# Antibody variants against acyl carrier protein

Our target is acyl carrier protein from the Terrabacteria group.

Here is its sequence: MLERLQAVIADKLSVEVSEVTPEATFREDLGADSLDLFEVVMGIEEEFGISIENEDLEKIQTVGDALAYITDKQ

And here is the starting antibody Fv, numbered sequentially along each chain: VH: QVQLVQSGAEVKKPGASVKVSCKAFGYTFTDHYMHWVRQAPGQGLEWVGWIGPRTGETNYAQKFQGRVTMTRDTSISTAYMELSRLRSDDTAVYYCARHNGETDGMDIWGQGTMVTVSS VL: DIQMTQSPSSVSASVGDRVTIACRASESVQDALNWYQQRPGKAPQLLIYAASSLHSGVPSRFSGSGSGTDFTLTINSLQPEDFATYYCQQINYAPLTFGGGTKLEIK

Modelled complex:
Amino acid sequence: MLERLQAVIADKLSVEVSEVTPEATFREDLGADSLDLFEVVMGIEEEFGISIENEDLEKIQTVGDALAYITDKQ
Amino acid sequence: QVQLVQSGAEVKKPGASVKVSCKAFGYTFTDHYMHWVRQAPGQGLEWVGWIGPRTGETNYAQKFQGRVTMTRDTSISTAYMELSRLRSDDTAVYYCARHNGETDGMDIWGQGTMVTVSS
Amino acid sequence: DIQMTQSPSSVSASVGDRVTIACRASESVQDALNWYQQRPGKAPQLLIYAASSLHSGVPSRFSGSGSGTDFTLTINSLQPEDFATYYCQQINYAPLTFGGGTKLEIK
């Protein structure tokens, strides 16, 4: 699950997968702007077959937060 | 000087397609998403979608899904929007607008391209 | 989709007046709310971002306030160049949505 998530994030943000650590923040560490975050969310929804609720978006700040969310929804 | 320059006005018949170009000057094209926004005569602004210039990833408003295609050519700093199966209610001015990642605002707009769809 | 409702749809005012324009979101957009000014025949221009931050070069007579669902654009001491249409826009959720606009006319 983590490896698949890291691949999606690395692809959407055009960063090296080695930078996509569980502790990495999307904005500060990975340099994502708000539209990049929309693209990451869409990529996660597609890869894992889940729907991310609008009100939950603000809770997802790190790669680890995304992993926890996916785990909870599956 | 930062600016976006769009292609000229188009007159089309129903059922045709139109492709509008938007060339960027004065900034690093690949650092910014590009929005497309339209405005029918006398009406408000309507978001069509965006394109990410690095990867070409797109997000379209649902009403345009299946009819709109956004592309870009990074070698000439140009974004494109193509709208197919045109109908009279697609008559509008189409704007490209740069996304500012610091403000989350559309801070630079093209001059607009009038697309008229008439029989 | 998040619906953005502006009021009033039009307002008549005189130079020097204070005008307030309201924008309401159908659900919370936090502070992800922008304001644009569109003069007749021109492209829109960014005025306010993040609900209350003035874009570079925007006169201080413009101010924005609010968060969540209720937002206000205020123009103090109207100038001739302020007669235009004003749009709010949310960017908290895709699809991005604009309000219907408020036309500010000279009395």

Nothing here has been measured; every structure and every effect on binding is a computed prediction.

## Heavy-chain Trp50Glu + light-chain Gln30His

We begin with heavy-chain Trp50Glu + light-chain Gln30His, and the variant is predicted to bind far worse than the start. Trp50, in CDR-H2, lies against the target's Leu35 and Phe38 and hydrogen-bonds to its Glu39. Gln30, in CDR-L1, touches the target's Glu58.

The variant cannot be placed reliably, so we have to reason from those old contacts. Glutamate would remove a broad aromatic surface and bring one acid near another. That is a plausible cause, though we cannot separate the two changes.

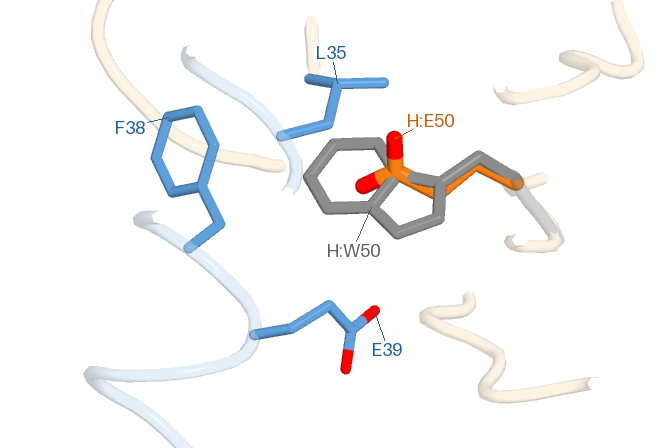
Heavy-chain Trp50Glu is overlaid on the earlier pose, with the old side chain gray, the new one orange, and the target's Leu35, Phe38 and Glu39 blue. Throughout, dashed lines are the polar contacts of just the one model drawn; the text follows the consensus of the predictions, so the two can differ.

## Light-chain Ala94Leu

Back on the starting design, light-chain Ala94Leu makes predicted binding much worse. Ala94, in CDR-L3, only grazes the target's Phe38. You might expect a longer hydrophobic side chain to reach that ring, but no dependable complex emerges in this background, and the contacts do not tell us why.

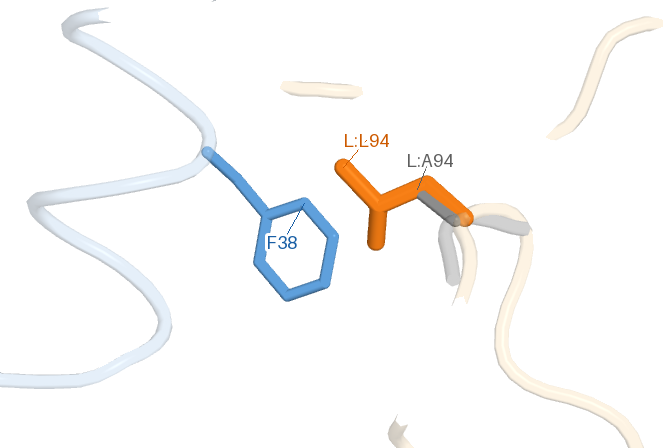
Light-chain Ala94Leu is overlaid on the earlier pose beside the target's Phe38.

## Heavy-chain Arg54Pro

With heavy-chain Arg54Pro, the antibody is predicted to bind worse than the start. This CDR-H2 arginine forms a salt bridge with the target's Asp36, whereas the proline variant has no well-defined position on the target. Proline removes the charge and restricts the loop's backbone, and either effect could matter.

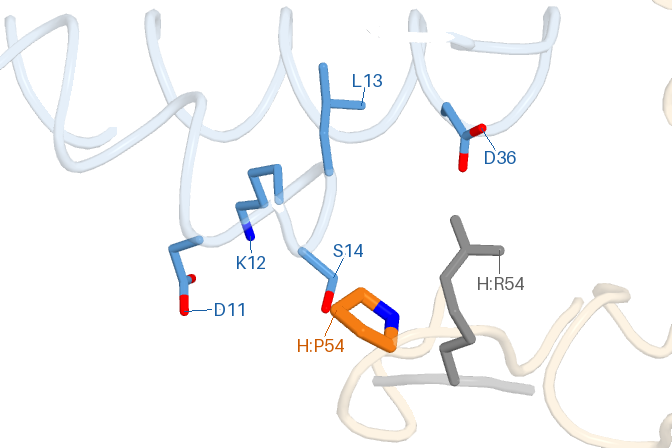
Heavy-chain Arg54Pro appears with the target's Asp11, Lys12, Leu13, Ser14 and Asp36.

## Heavy-chain Tyr33Leu + Glu57Trp

Next comes heavy-chain Tyr33Leu + Glu57Trp, predicted to bind far worse. Tyr33, in CDR-H1, rests against the target's Leu35, Asp36 and Glu39, with a hydrogen bond to Asp36. Glu57, in CDR-H2, pairs with the target's Lys12, although it also sits against the like-charged Glu39.

We get no trustworthy structure for the variant. Leucine cannot make the hydrogen bond and tryptophan cannot make the salt bridge, so both may contribute. The start remains the running best.

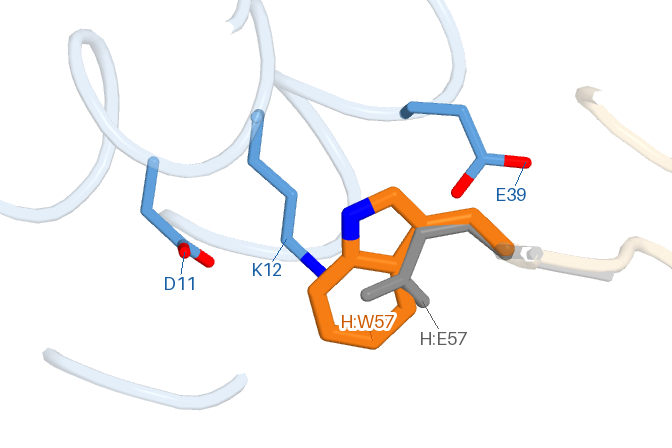
Heavy-chain Glu57Trp is overlaid on the earlier pose near the target's Asp11, Lys12 and Glu39.

## Heavy-chain Gly52Arg

Heavy-chain Gly52Arg is predicted to bind far better, and it becomes the running best. Glycine at this CDR-H2 position makes no consistent contact, while arginine reaches out and hydrogen-bonds to the backbone of the target's Lys12.

Notice what happens around the target's Ser34 as well. Heavy-chain Asp104 now presses against it and hydrogen-bonds to its backbone, and light-chain Ile91 also makes contact. The inference is that a long, positive hydrogen-bond donor suits this acidic surface and helps seat the wider interface.

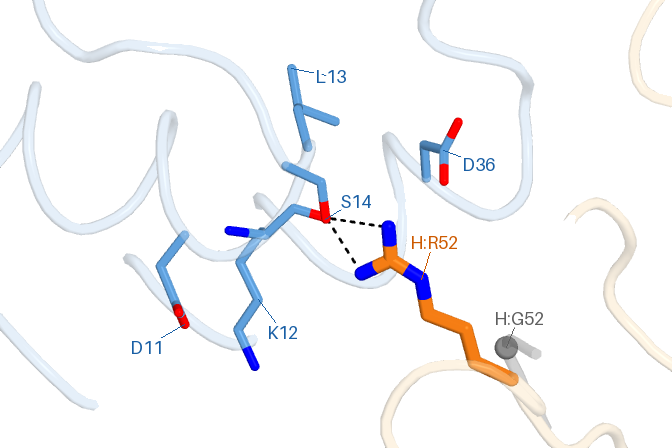
Heavy-chain Gly52Arg is shown with the target's Asp11, Lys12, Leu13, Ser14 and Asp36.

## Heavy-chain His99Asp + Asp104Glu

Carrying Arg52 forward, we add heavy-chain His99Asp + Asp104Glu, and predicted binding is far worse. Both sit in CDR-H3. His99 touches the target's Leu35, while Asp104 holds the target's Ser34 and forms a salt bridge with its Arg27, close to its Asp33.

How the variant would dock is uncertain. Aspartate would put a charge against a hydrophobic leucine, and glutamate may be too long for the hydrogen bonds to the serine. This step cannot distinguish those explanations.

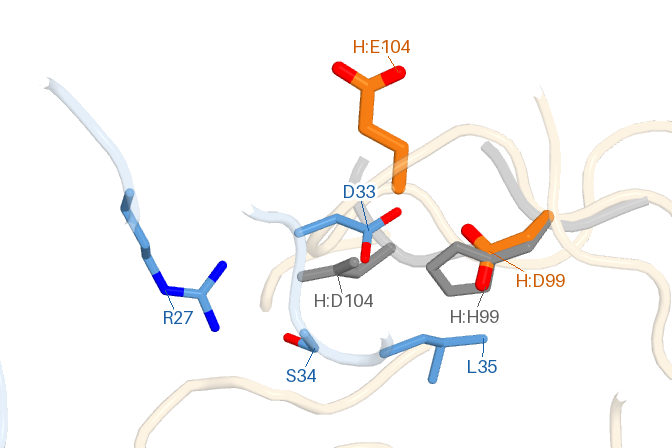
Heavy-chain His99Asp + Asp104Glu is overlaid on the earlier pose with the target's Arg27, Asp33, Ser34 and Leu35.

## Light-chain Asn92Gly + Ala94Leu

Now take light-chain Asn92Gly + Ala94Leu. The pair is predicted to bind better, and both changes join the running best. In CDR-L3, position 92 gives up a hydrogen bond to the target's Glu58 and just brushes its Phe38, while Leu94 settles against that ring, a good hydrophobic match.

Light-chain Tyr93 loses its own hydrogen bond to the target's Glu58 and gains contact with its Leu57, and light-chain Gln30 now bonds to Glu58 instead. Heavy-chain Arg52 adds a salt bridge to the target's Asp36.

Remember that the same leucine fared badly on the starting design. Glycine may let the loop accommodate it, but heavy-chain Arg52 has also arrived since then, so we cannot assign the credit.

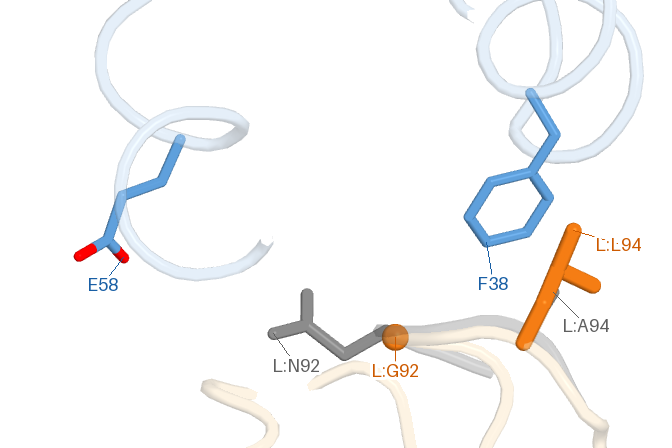
Light-chain Asn92Gly + Ala94Leu appears with the target's Phe38 and Glu58.

## Heavy-chain Arg52Phe + light-chain Gly92Glu

Heavy-chain Arg52Phe + light-chain Gly92Glu is predicted to bind much worse than this new running best. Phenylalanine can replace neither the arginine's hydrogen bond to the target's Lys12 backbone nor its salt bridge to Asp36. Glutamate would add bulk and charge near the target's Phe38. With no reliable complex to inspect, both changes remain suspects.

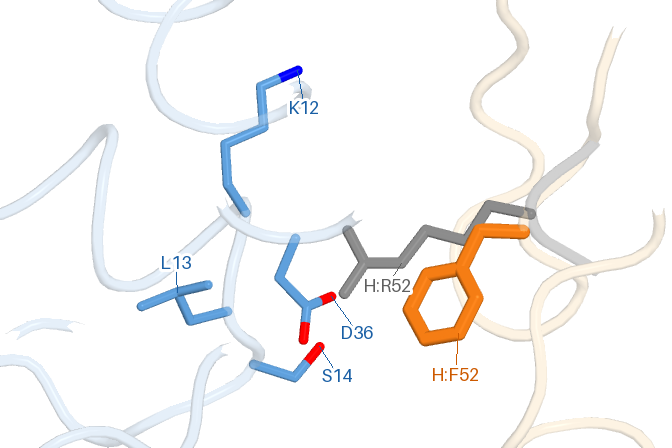
Heavy-chain Arg52Phe is shown with the target's Lys12, Leu13, Ser14 and Asp36.

## Heavy-chain Tyr33Lys + light-chain Leu96Tyr

For heavy-chain Tyr33Lys + light-chain Leu96Tyr, the prediction is far worse binding. We remove the ring that lies across the target's Leu35, Asp36 and Glu39, and we enlarge a CDR-L3 residue that only skims its Phe38. Lost packing and new crowding are both possible, but the variant's placement is too uncertain to say.

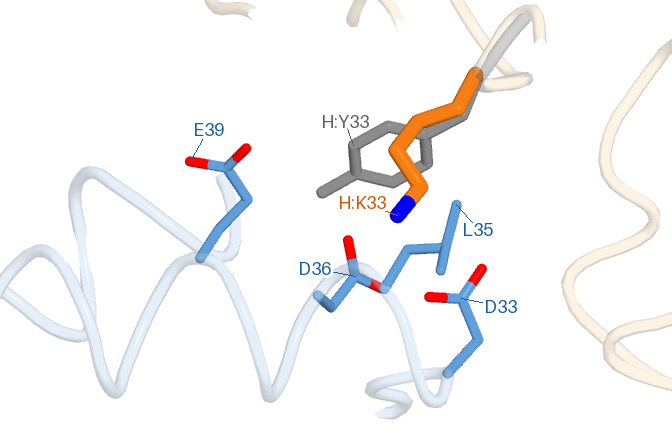
Heavy-chain Tyr33Lys is overlaid on the earlier pose with the target's Asp33, Leu35, Asp36 and Glu39.

## Heavy-chain Tyr33Lys

On its own, heavy-chain Tyr33Lys is predicted to bind worse than the running best. The loss is smaller than before, suggesting that light-chain Leu96Tyr added harm.

Lysine forms salt bridges with the target's Asp33 and Asp36 and still touches its Leu35, and heavy-chain Arg52 gains a bridge to the target's Glu39. But the tyrosine's broader packing is gone, and light-chain Ile91 loses contact with Leu35. Apparently the fit of the ring is worth more here than extra charge pairs.

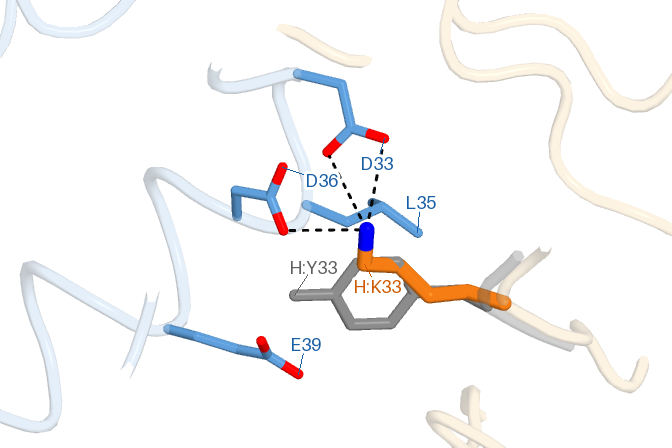
Heavy-chain Tyr33Lys appears with the target's Asp33, Leu35, Asp36 and Glu39.

## Heavy-chain Asn59Arg

Heavy-chain Asn59Arg gives worse predicted binding. Asn59, in CDR-H2, lies against the target's Met42. Arginine keeps that contact and adds a salt bridge to the target's Glu39. Meanwhile, heavy-chain Arg52 trades its bridge to the target's Asp36 for a hydrogen bond to Ser14. The new charge pair may therefore come at the expense of a more useful one.

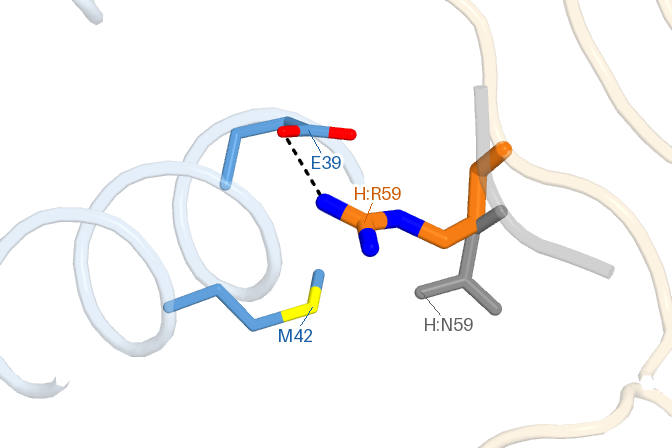
Heavy-chain Asn59Arg is shown beside the target's Glu39 and Met42.

## Heavy-chain Asp104Trp + light-chain Gly92Phe

When we combine heavy-chain Asp104Trp + light-chain Gly92Phe, the antibody is predicted to bind far worse. Tryptophan removes the carboxylate that engages the target's Arg27 and Ser34, and phenylalanine puts a ring where there was no side chain. Either could disturb the fit, and no convincing arrangement emerges to decide between them.

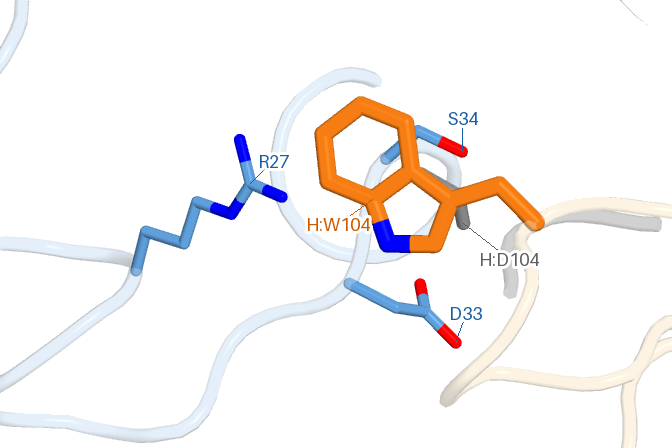
Heavy-chain Asp104Trp appears with the target's Arg27, Asp33 and Ser34.

## Light-chain Tyr93Arg

Light-chain Tyr93Arg leaves predicted binding about the same, so the running best keeps its tyrosine. That CDR-L3 ring touches the target's Asn54 and Leu57. Arginine retains only the Asn54 contact, and light-chain Gln30 loses its hydrogen bond to the target's Glu58. This part of the interface seems relatively forgiving.

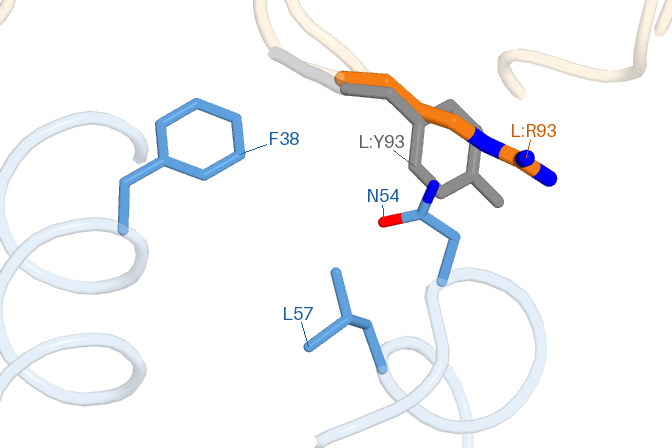
Light-chain Tyr93Arg is shown with the target's Phe38, Asn54 and Leu57.

## Heavy-chain Asp104Trp

This step takes heavy-chain Asp104Trp alone, and it is predicted to bind far worse. Tryptophan still lies against the target's Arg27 and Ser34, but the salt bridge and hydrogen bonds disappear. So does the bond from light-chain Gln30 to the target's Glu58. This one change is enough for a large loss, probably because simple contact cannot replace those polar interactions.

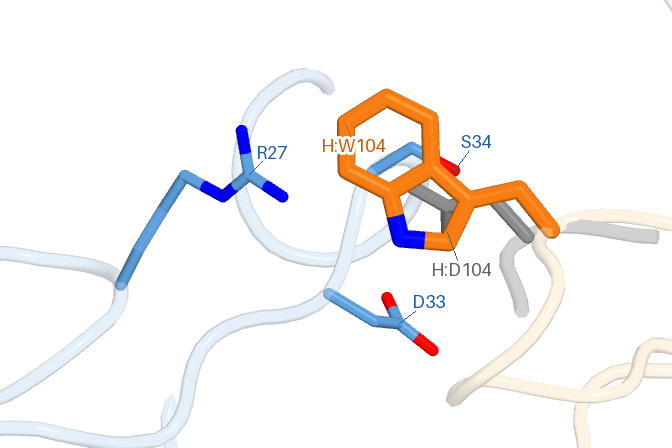
Heavy-chain Asp104Trp is drawn beside the target's Arg27, Asp33 and Ser34.

## Heavy-chain Gly101Lys + Asp104Val

With heavy-chain Gly101Lys + Asp104Val, predicted binding is again much worse. Gly101, in CDR-H3, hardly reaches the target's Asp33; lysine makes contact there but forms no salt bridge. Valine only grazes the target's Ser34, and a new contact between light-chain Leu94 and the target's Met42 does not compensate. Given the previous step, losing Asp104 is the likelier cause, although the lysine is untested alone.

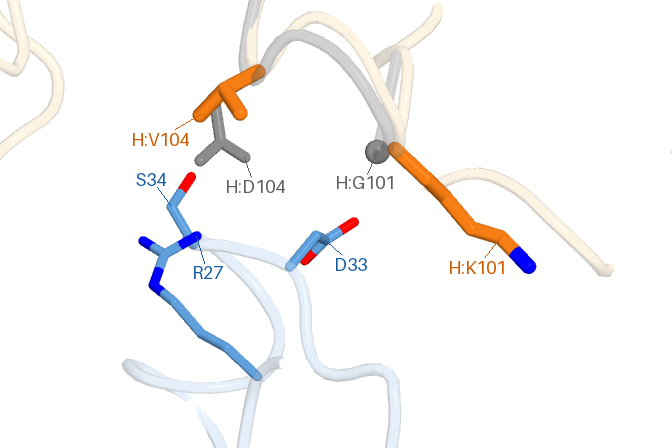
Heavy-chain Gly101Lys + Asp104Val appears with the target's Arg27, Asp33 and Ser34.

## Heavy-chain Arg54Ser + Asn59Asp

Heavy-chain Arg54Ser + Asn59Asp is predicted to bind worse. In the running best, Arg54 merely brushes the target's Ser14, and serine makes no lasting contact. Aspartate keeps the asparagine's contact with the target's Met42. These contacts explain little, but both changes make CDR-H2 more negative, which may be unfavorable opposite an acidic surface.

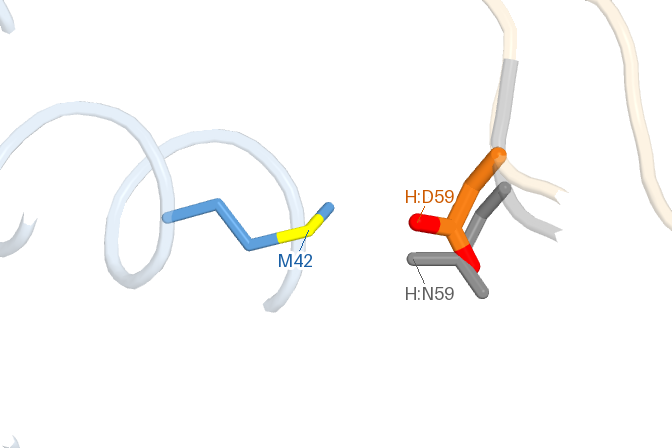
Heavy-chain Asn59Asp is shown beside the target's Met42.

## Heavy-chain Gly52Arg + light-chain Asn92Gly + Ala94Leu

The best design of the series carries these three changes. It is predicted to bind far better than the start, and its interface is modelled with confidence.

Here is its sequence: VH: QVQLVQSGAEVKKPGASVKVSCKAFGYTFTDHYMHWVRQAPGQGLEWVGWIRPRTGETNYAQKFQGRVTMTRDTSISTAYMELSRLRSDDTAVYYCARHNGETDGMDIWGQGTMVTVSS VL: DIQMTQSPSSVSASVGDRVTIACRASESVQDALNWYQQRPGKAPQLLIYAASSLHSGVPSRFSGSGSGTDFTLTINSLQPEDFATYYCQQIGYLPLTFGGGTKLEIK

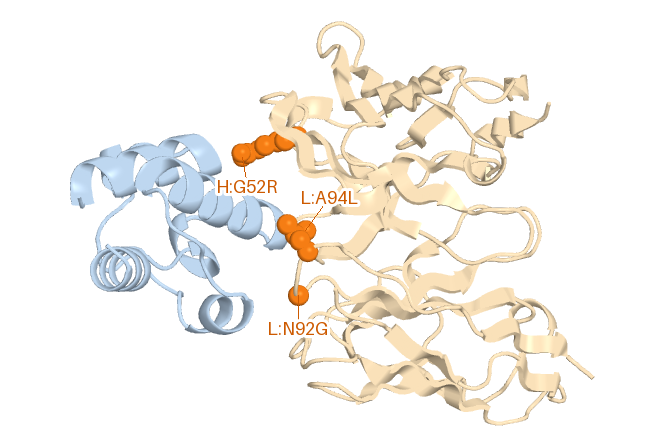
The whole final complex shows the target in pale blue and the antibody in pale orange, with side chains that differ from the start as orange spheres.

So what does this target want from a binder? The predictions favor aromatic and hydrophobic cover for its Leu35 and Phe38. Heavy-chain Tyr33 and Trp50 provide rings that also hydrogen-bond to the target's Asp36 and Glu39, respectively. Heavy-chain His35 and His99 and light-chain Ile91 complete the packing around Leu35. Light-chain Leu94 meets Phe38, but it is favored only in the design that also has light-chain Gly92 and heavy-chain Arg52.

Around that core, the predictions favor precisely placed charges on the heavy chain: arginine at 52 for the target's Lys12 backbone and Asp36, and aspartate at 104 for its Arg27 and Ser34. Heavy-chain Glu57 also pairs with that lysine, though no step isolates its value. Light-chain position 93 is more flexible, accepting tyrosine or arginine.

The predictions argue against hydrophobic replacements for heavy-chain Asp104, proline at heavy-chain 54 and, more tentatively, extra negative charge in CDR-H2 or bulk at light-chain 92 and 96. They also caution against adding positive charge just because the target is acidic. Heavy-chain Lys33 and Arg59 each gain salt bridges, and each is predicted to bind worse.